# Redesigning a nanobody against an HNH endonuclease

The target is an HNH endonuclease from Microthrixaceae.

Target sequence: MAMETLSEAMTRLERDGYTESVAAHDDGLLHCSGCDAVCDPHDLTIDEVVRFEGDSNPDDEAVLFALNCGEHKSLYAVAFGPDTPPNDVAAVRALTKRHRDG

Starting nanobody (both chains are numbered sequentially): QVQLVESGGGLVQAGGSLRLSCAASGITSRIFYMAWYRQDPGKQRALVARIFSGGSTNYDDSVKGRFTISRDNAKNTVHLQMNSLKPEDTAVYYCNAQVLGSDSNYWGQGTQVTVSS

Modelled complex:
Amino acid sequence: MAMETLSEAMTRLERDGYTESVAAHDDGLLHCSGCDAVCDPHDLTIDEVVRFEGDSNPDDEAVLFALNCGEHKSLYAVAFGPDTPPNDVAAVRALTKRHRDG
Amino acid sequence: QVQLVESGGGLVQAGGSLRLSCAASGITSRIFYMAWYRQDPGKQRALVARIFSGGSTNYDDSVKGRFTISRDNAKNTVHLQMNSLKPEDTAVYYCNAQVLGSDSNYWGQGTQVTVSS
Repeated sequence: MAMETLSEAMTRLERDGYTESVAAHDDGLLHCSGCDAVCDPHDLTIDEVVRFEGDSNPDDEAVLFALNCGEHKSLYAVAFGPDTPPNDVAAVRALTKRHRDG
Repeated sequence: QVQLVESGGGLVQAGGSLRLSCAASGITSRIFYMAWYRQDPGKQRALVARIFSGGSTNYDDSVKGRFTISRDNAKNTVHLQMNSLKPEDTAVYYCNAQVLGSDSNYWGQGTQVTVSS
């Protein structure tokens, strides 16, 4: 029996109500791709973080965040590597910094 | 990259049916959903139907009961069965794939659907 894949996590989280996706923009915010919602990575709840090393590509790293910013439950996925966009790097740092217990 | 190839559009009389198809190729493991949008002249594209990789669906109210979105997981292909077509369904229909990650939104070339009265 294999560990949960990215596809399985997406399906599970979608069924748990995470039906929107967000992308990091130049303004430092996470913008809904299919709606008008905008989420501040400094001011939201991270409900779950799932890390993957790639199902078919073991050198690919990805992280899936299940986010709640007000009434919107959304997914934010970041694929890490030499080509990781600066907006994603900044958003992940903001998410990590805000949600550190410390 | 994800590439989307659409087919099935055309001219049909009111009350008729069409079946649109869209095949995704490329890196498809991160597709969160596939969808059909329509575009009227001078307007933004509007969602018609969406199907998530897990099978859940959403429909615009104007097409509920008439259109059915479905997918074939083995081929990464989605279909839109369009029944009881009306002249107001006339538009360019676009296939869309939402992929998780940056630069996450992919579109087909569009296919014209024309419903004559």

Every structure and binding outcome here is computed, not measured.

## Trial 1: F52Y and L100R

The nanobody's F52, in CDR2, rests against target E14 and T19, while L100, in CDR3, lies on target M10, L75 and A77. What happens with tyrosine and arginine in their places?

Result: The variant is predicted to bind worse than the starting design, which remains the running best. No reliable pose emerges. A charge probably suits the hydrophobic patch under position 100 poorly, though the tyrosine may also contribute.

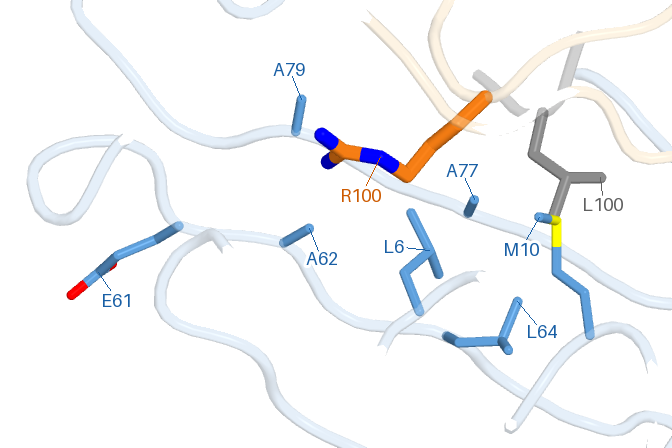
L100R overlaid on the earlier pose near target M10, L64 and A77, with the old side chain gray, the new one orange and the target's residues blue. These views use one predicted model apiece and draw its polar contacts as dashes; some don't hold up in repeat predictions, and the text doesn't count them.

## Trial 2: F32W, F52L, S53L and S56Y

In CDR1, F32 touches target M10, E14, T19, S21 and L75. In CDR2, F52 meets target E14 and T19, S53 grazes T11, and S56 hydrogen-bonds to E14. How do these substitutions fare together?

Result: They are predicted to improve binding, and all enter the running best. W32 and L52 keep their predecessors' partners. L53 reaches target S7 and M10, while Y56 lies against E14 and T19 and bonds to E14 through the backbone. Nanobody G54 and G55 gain backbone hydrogen bonds with E14, and R50 bonds to T19's backbone, although S102 loses its bond to target D88. A closer CDR2 fit plausibly explains the gain, but no single substitution can be credited.

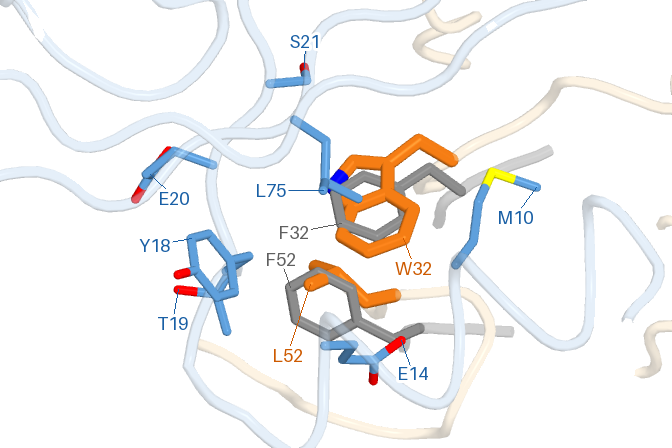
F32W and F52L among target M10, E14, T19, S21 and L75.

## Trial 3: L52M and S102R

Nanobody L52 sits against target E14 and T19, and S102 in CDR3 only brushes target A23, P85 and D88. What do longer side chains do here?

Result: Binding is predicted to be much weaker, with no dependable pose. Methionine may fit less snugly than leucine, or arginine may crowd CDR3.

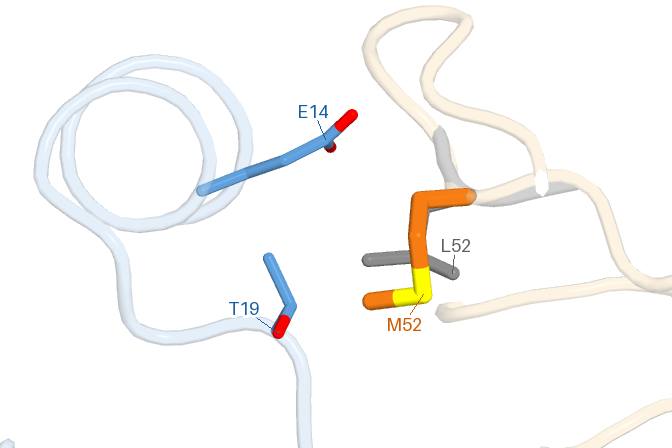
L52M overlaid on the earlier pose beside target E14 and T19.

## Trial 4: R50E and L53N

In CDR2, R50 forms a salt bridge with target E20 and a hydrogen bond to T19's backbone, while L53 covers target S7 and M10. What follows from a charge reversal and a polar replacement?

Result: The pair is predicted to impair binding severely, leaving the pose uncertain. Glutamate would likely repel E20, and asparagine offers M10 less hydrophobic surface.

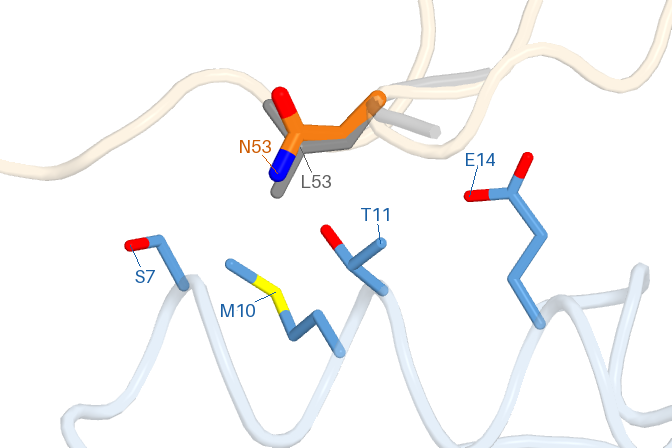
L53N overlaid on the earlier pose near target S7 and M10.

## Trial 5: Y33L, G54L, Y56F and G101M

Nanobody Y33 skims target S21, S33 and G34, and G101 skims target V22, A23 and A77. G54 and Y56 make backbone hydrogen bonds with target E14, and Y56 also leans on E14 and T19. How does a more hydrophobic set perform?

Result: It scores far below the running best and finds no convincing placement. Replacing glycines may strain the loops or obstruct their approach.

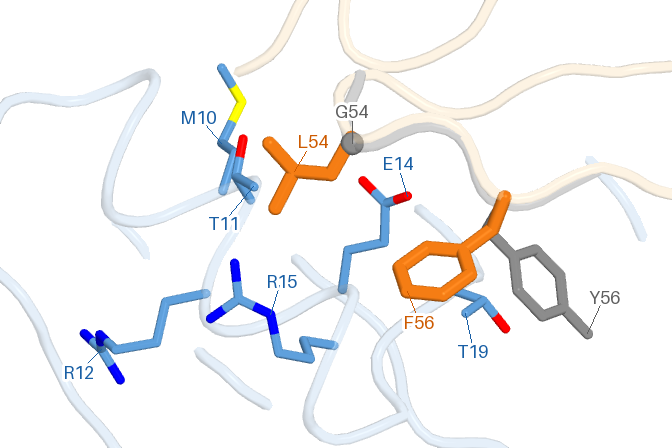
Y56F and G54L overlaid on the earlier pose near target E14, R15 and T19.

## Trial 6: T28I and W32F

In CDR1, T28 has no lasting target contact, whereas W32 touches target M10, E14, T19, S21 and L75. What comes of adding isoleucine and restoring phenylalanine?

Result: The variant is predicted to bind more tightly and becomes the running best. I28 also lacks a steady partner, and F32 settles against target T19, E20 and S21. In CDR3, S102 gains a backbone hydrogen bond with target S33, and D103 touches and bonds to target H25. The smaller ring may let CDR3 seat differently, though an indirect effect of I28 remains possible.

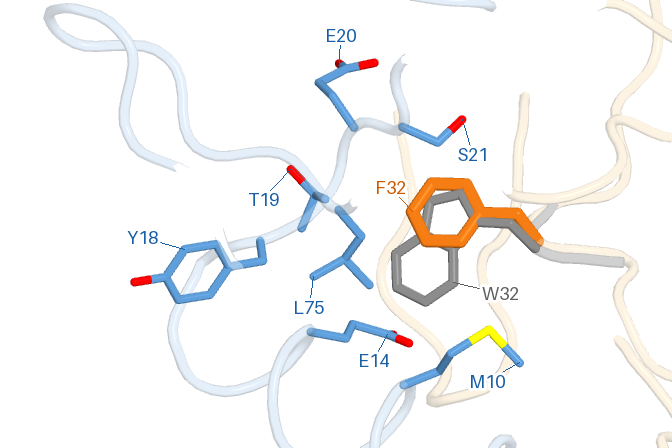
W32F among target M10, T19, E20 and S21.

## Trial 7: G55S and N105S

Nanobody G55 has a backbone hydrogen bond with target E14, while N105 in CDR3 makes no consistent contact. How does serine fare at both positions?

Result: Predicted binding is greatly diminished, and no pose is trustworthy. G55S seems the likelier cause, since glycine permits backbone angles that serine disfavors.

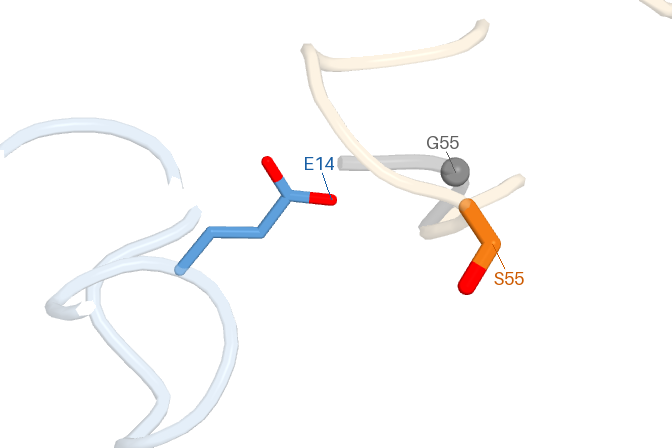
G55S overlaid on the earlier pose beside target E14.

## Trial 8: R30D and Y56L

R30 in CDR1 lightly touches target L6, A77 and A79. Nanobody Y56 lies on target E14 and T19, with a backbone bond to E14. What do aspartate and leucine change?

Result: The design is predicted to bind far worse, without a settled pose. Aspartate may be unwelcome on this acidic target, and leucine may replace the flat ring poorly.

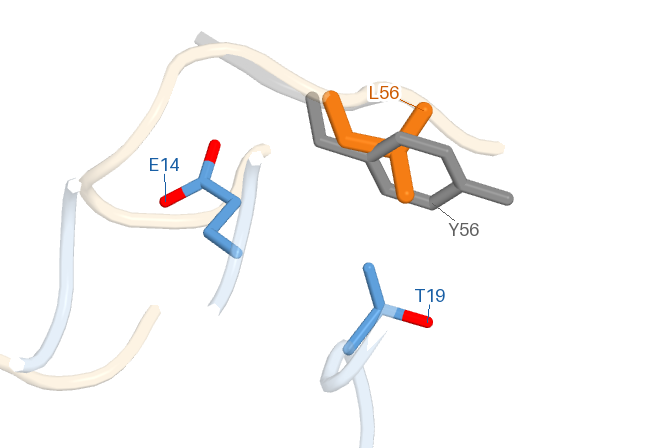
Y56L overlaid on the earlier pose beside target E14 and T19.

## Trial 9: L52V, L53P, Y56L and G101E

Nanobody L52 and Y56 flank target E14 and T19, L53 meets target S7 and M10, and G101 grazes target V22, A23 and A77. What is the effect of replacing them all?

Result: Predicted binding is far weaker, and the pose is unresolved. Proline constrains the backbone and removes its amide hydrogen, which could distort CDR2, but the other substitutions may matter as much.

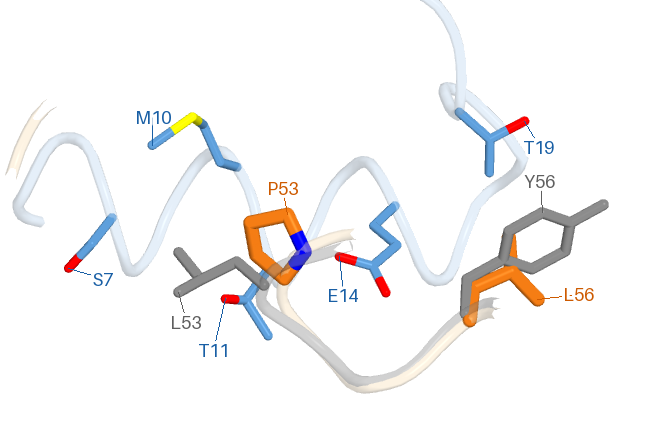
Y56L and L53P overlaid on the earlier pose near target M10, E14 and T19.

## Trial 10: L52F and Q98L

Nanobody L52 contacts target E14 and T19, and Q98 in CDR3 rests on target S33. Where do phenylalanine and leucine take the design?

Result: It scores well below the running best, with no credible pose. The starting design accommodated F52, so either the remodelled CDR2 no longer does or losing the polar Q98 is costly.

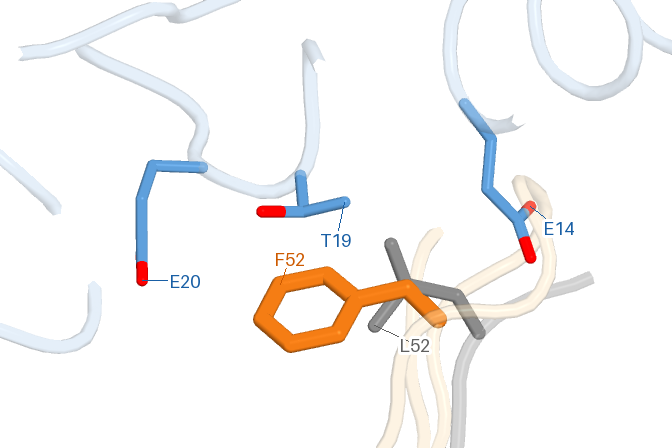
L52F overlaid on the earlier pose near target E14, T19 and E20.

## Trial 11: L100I and D103N

In CDR3, L100 occupies the patch formed by target M10, L75 and A77, while D103 touches and hydrogen-bonds to target H25. What happens when each becomes a close chemical relative?

Result: The substitutions are predicted to boost binding, and both join the running best. I100 keeps the same patch, while N103 contacts target A23 and S33 and hydrogen-bonds to S33. Nanobody Q98 and S102 give up their S33 contacts, but R30 settles on target L6 and L53 gains a backbone bond with E14. Removing a negative charge near an acidic target may help, as may isoleucine's shape.

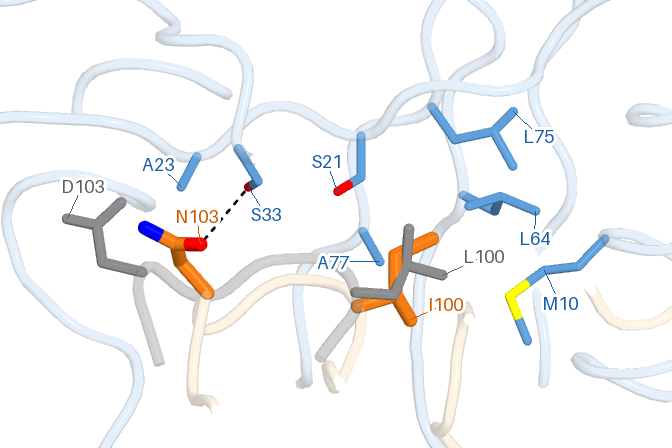
L100I and D103N near target M10, A23, S33, L75 and A77.

## Trial 12: I31A and L53F

I31 in CDR1 just reaches target M10. Nanobody L53 covers target S7 and M10 and has a backbone bond with E14. What if one shrinks and the other grows?

Result: The variant is predicted to bind much more weakly. F53 still touches S7 and M10, but A31 has no steady contact and the nanobody shifts, pulling R30 off target L6 and F32 off T19 and E20. The larger ring may displace CDR1, or I31 may have supported that loop.

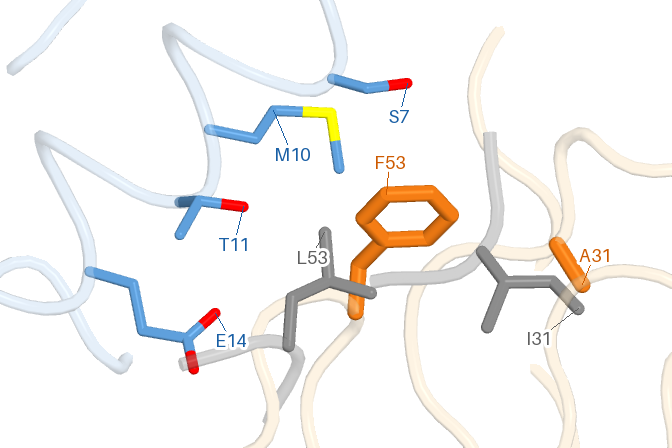
L53F and I31A near target S7, M10 and E14.

## Trial 13: F32L and L52Q

Nanobody F32 now lies against target T19, E20, S21 and L75, with L52 against E14 and T19. How do leucine and glutamine compare?

Result: They are predicted to diminish binding sharply. The pose moves, taking L32 to target A77, while Q52 touches E14 and hydrogen-bonds to S21 and T19's backbone. Despite fresh contacts elsewhere, nanobody R30 leaves target L6 and R50 loses both T19 and E20. The new hydrogen bonds apparently cannot repay those losses.

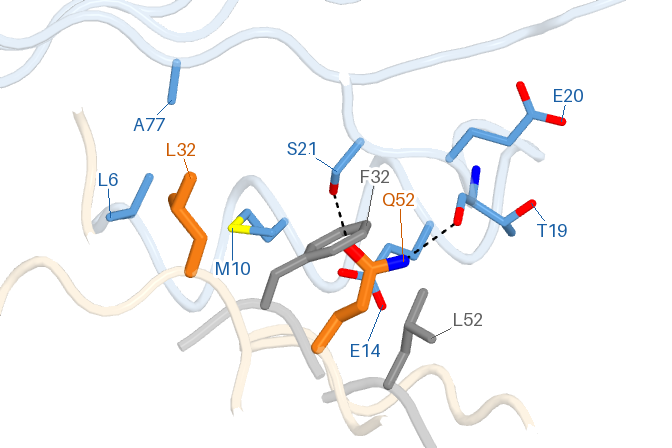
F32L and L52Q near target E14, T19, S21 and A77.

## Trial 14: R30S and R50K

Nanobody R30 rests on target L6 and bonds to D59's backbone. R50 pairs with target E20 and bonds to T19's backbone. What happens when both arginines are replaced?

Result: The design is predicted to bind worse. In a shifted pose, S30 scarcely reaches L6, and K50 only skims target T19, C32, S33 and G34. Nanobody L53, Q98 and N103 also lose contacts. Lysine keeps the charge, so arginine's reach and hydrogen-bonding geometry may matter, although R30S could also drive the shift.

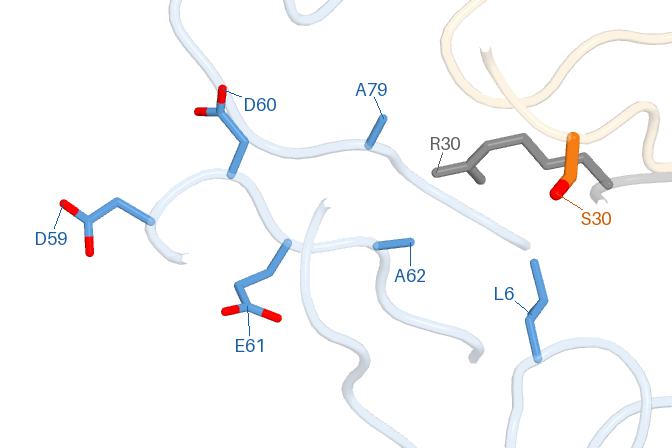
R30S near target L6 and D59.

## Trial 15: L52F, Q98M, I100L and N103D

Nanobody L52 meets target E14 and T19, Q98 now hydrogen-bonds to S21, I100 covers M10, L75 and A77, and N103 engages A23 and S33. How does methionine at 98 fare alongside three starting residues?

Result: The combination scores far below the running best and yields no reliable pose. It undoes trial 11 and, like trial 10, pairs F52 with a nonpolar residue at 98. Either could contribute.

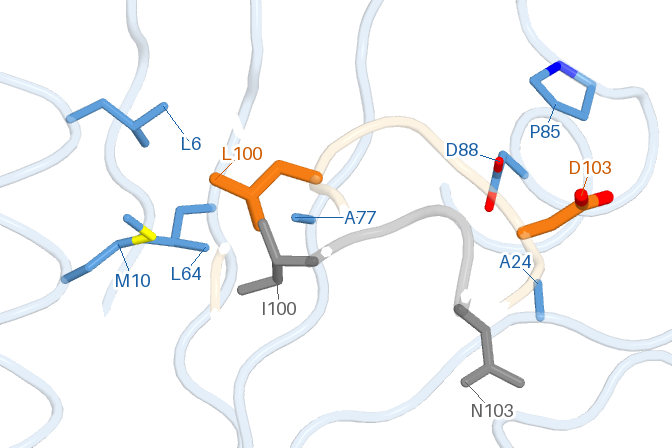
I100L and N103D with target M10, A24, A77 and D88.

## Trial 16: S29H and Y56N

S29 in CDR1 has a backbone hydrogen bond with target S7. Nanobody Y56 has one with target E14 and also lies on E14 and T19. What do histidine and asparagine bring?

Result: They are predicted to impair binding. Both keep the earlier contacts, and H29 adds a hydrogen bond to target D60, while nanobody N103 loses its bond to target S33. That loss or asparagine's smaller surface may be responsible, but the contacts give no clear explanation.

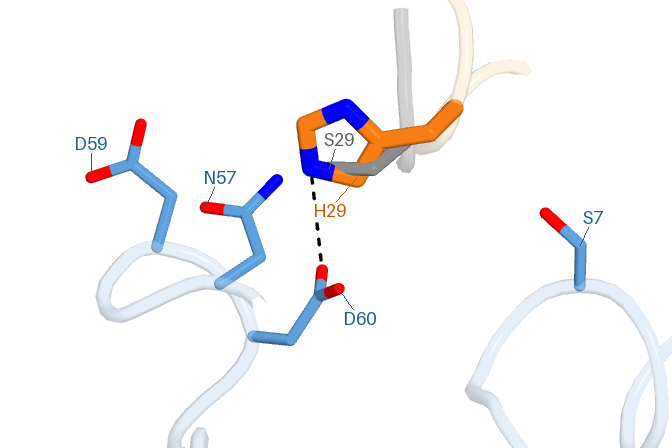
S29H near target S7 and D60.

## Trial 17: Y56R and G101R

Nanobody Y56 sits on target E14 and T19, and G101 lightly contacts target A23 and A77. How does arginine fare at both sites?

Result: Binding is predicted to be far worse, with no convincing pose. Positive charge might suit an acidic target, but G101's neighbors are nonpolar and may leave little room.

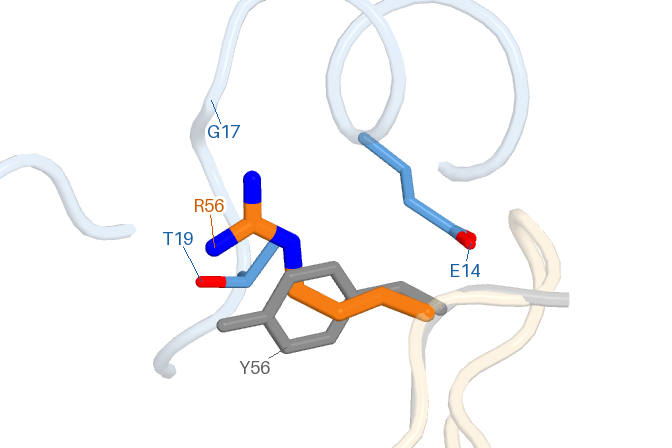
Y56R overlaid on the earlier pose near target E14, G17 and T19.

## Trial 18: I27P, R50D, L52Y and L53N

I27 in CDR1 has no stable target contact. Nanobody R50 holds target T19 and E20, L52 touches E14 and T19, and L53 meets S7, M10 and E14. What does this set do?

Result: It is predicted to diminish binding greatly, and the placement is uncertain. As in trial 4, an acid near E20 and asparagine near M10 are plausible causes.

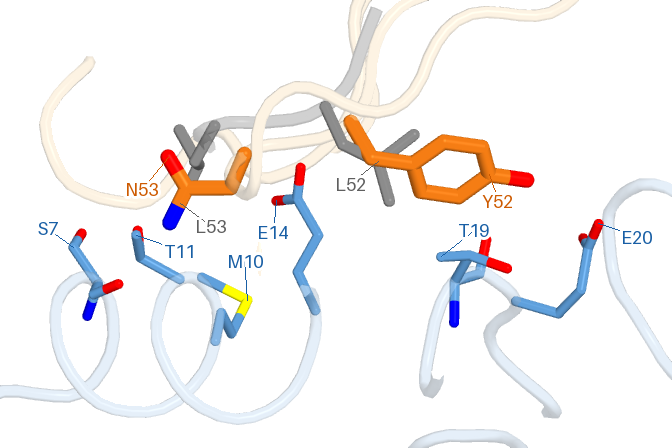
L53N and L52Y overlaid on the earlier pose near target M10, E14 and T19.

## Trial 19: R30D, F32Y, G54K and Y56K

Nanobody R30 contacts target L6 and D59, and F32 contacts T19, E20, S21 and L75. G54 and Y56 make backbone bonds with target E14, and Y56 also touches T19. How does a more polar set fare?

Result: The variant scores far below the running best, without a dependable pose. Aspartate could repel D59, and lysine at 54 could disturb the turn beside E14.

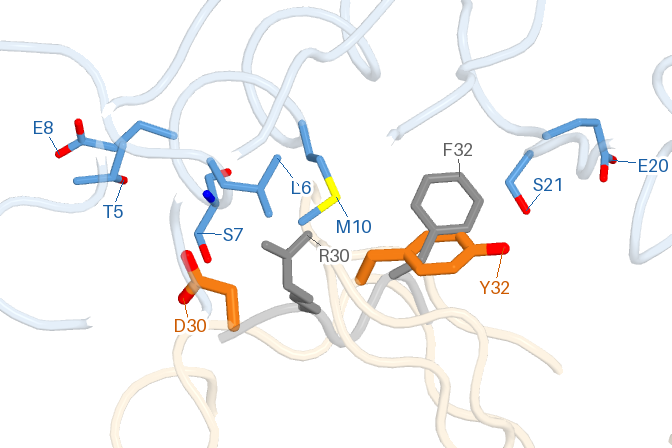
F32Y and R30D overlaid on the earlier pose near target L6, M10, E20 and S21.

## The overall best design

The best design comes from trial 11 and carries T28I, F52L, S53L, S56Y, L100I and D103N. It is predicted to bind far better than the starting nanobody, with moderate confidence in the modelled interface.

Final sequence: QVQLVESGGGLVQAGGSLRLSCAASGIISRIFYMAWYRQDPGKQRALVARILLGGYTNYDDSVKGRFTISRDNAKNTVHLQMNSLKPEDTAVYYCNAQVIGSNSNYWGQGTQVTVSS

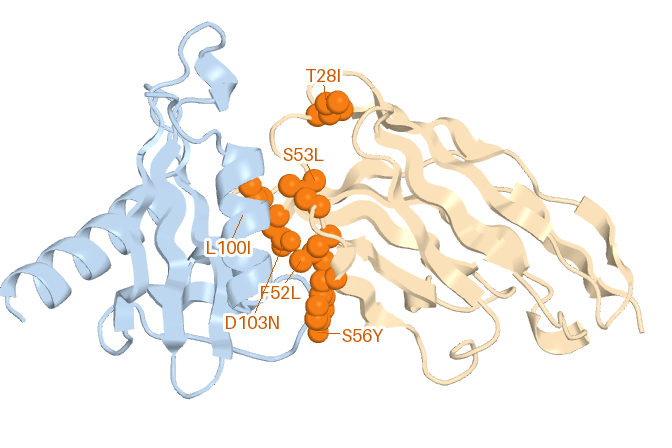
The final complex, with the target pale blue, the nanobody pale orange and side chains that differ from the start as orange spheres.

## What this target wants from a binder

The predictions favor a CDR2 whose backbone at positions 53 to 56 hydrogen-bonds with E14 on the target's helix. They favor glycines at 54 and 55, leucines at 52 and 53, and tyrosine at 56, together covering target S7, M10, E14 and T19. Arginine at 50 secures target E20 and T19's backbone.

In CDR1, the favored arrangement has S29 at target S7, arginine at 30 reaching L6 and D59, and phenylalanine at 32 against T19, E20, S21 and L75. In CDR3, it has a branched hydrophobic side chain at 100 on target M10, L75 and A77, with neutral amides at 98 and 103 bonding to target S21 and S33.

The predictions disfavor variants with acids at 30 or 50, a charge at 100, replacements for glycines 54, 55 or 101, or departures from leucine at 52 or 53 in the remodelled CDR2. Because every trial combines substitutions, these preferences are inferences about combinations, and no single residue's contribution is established.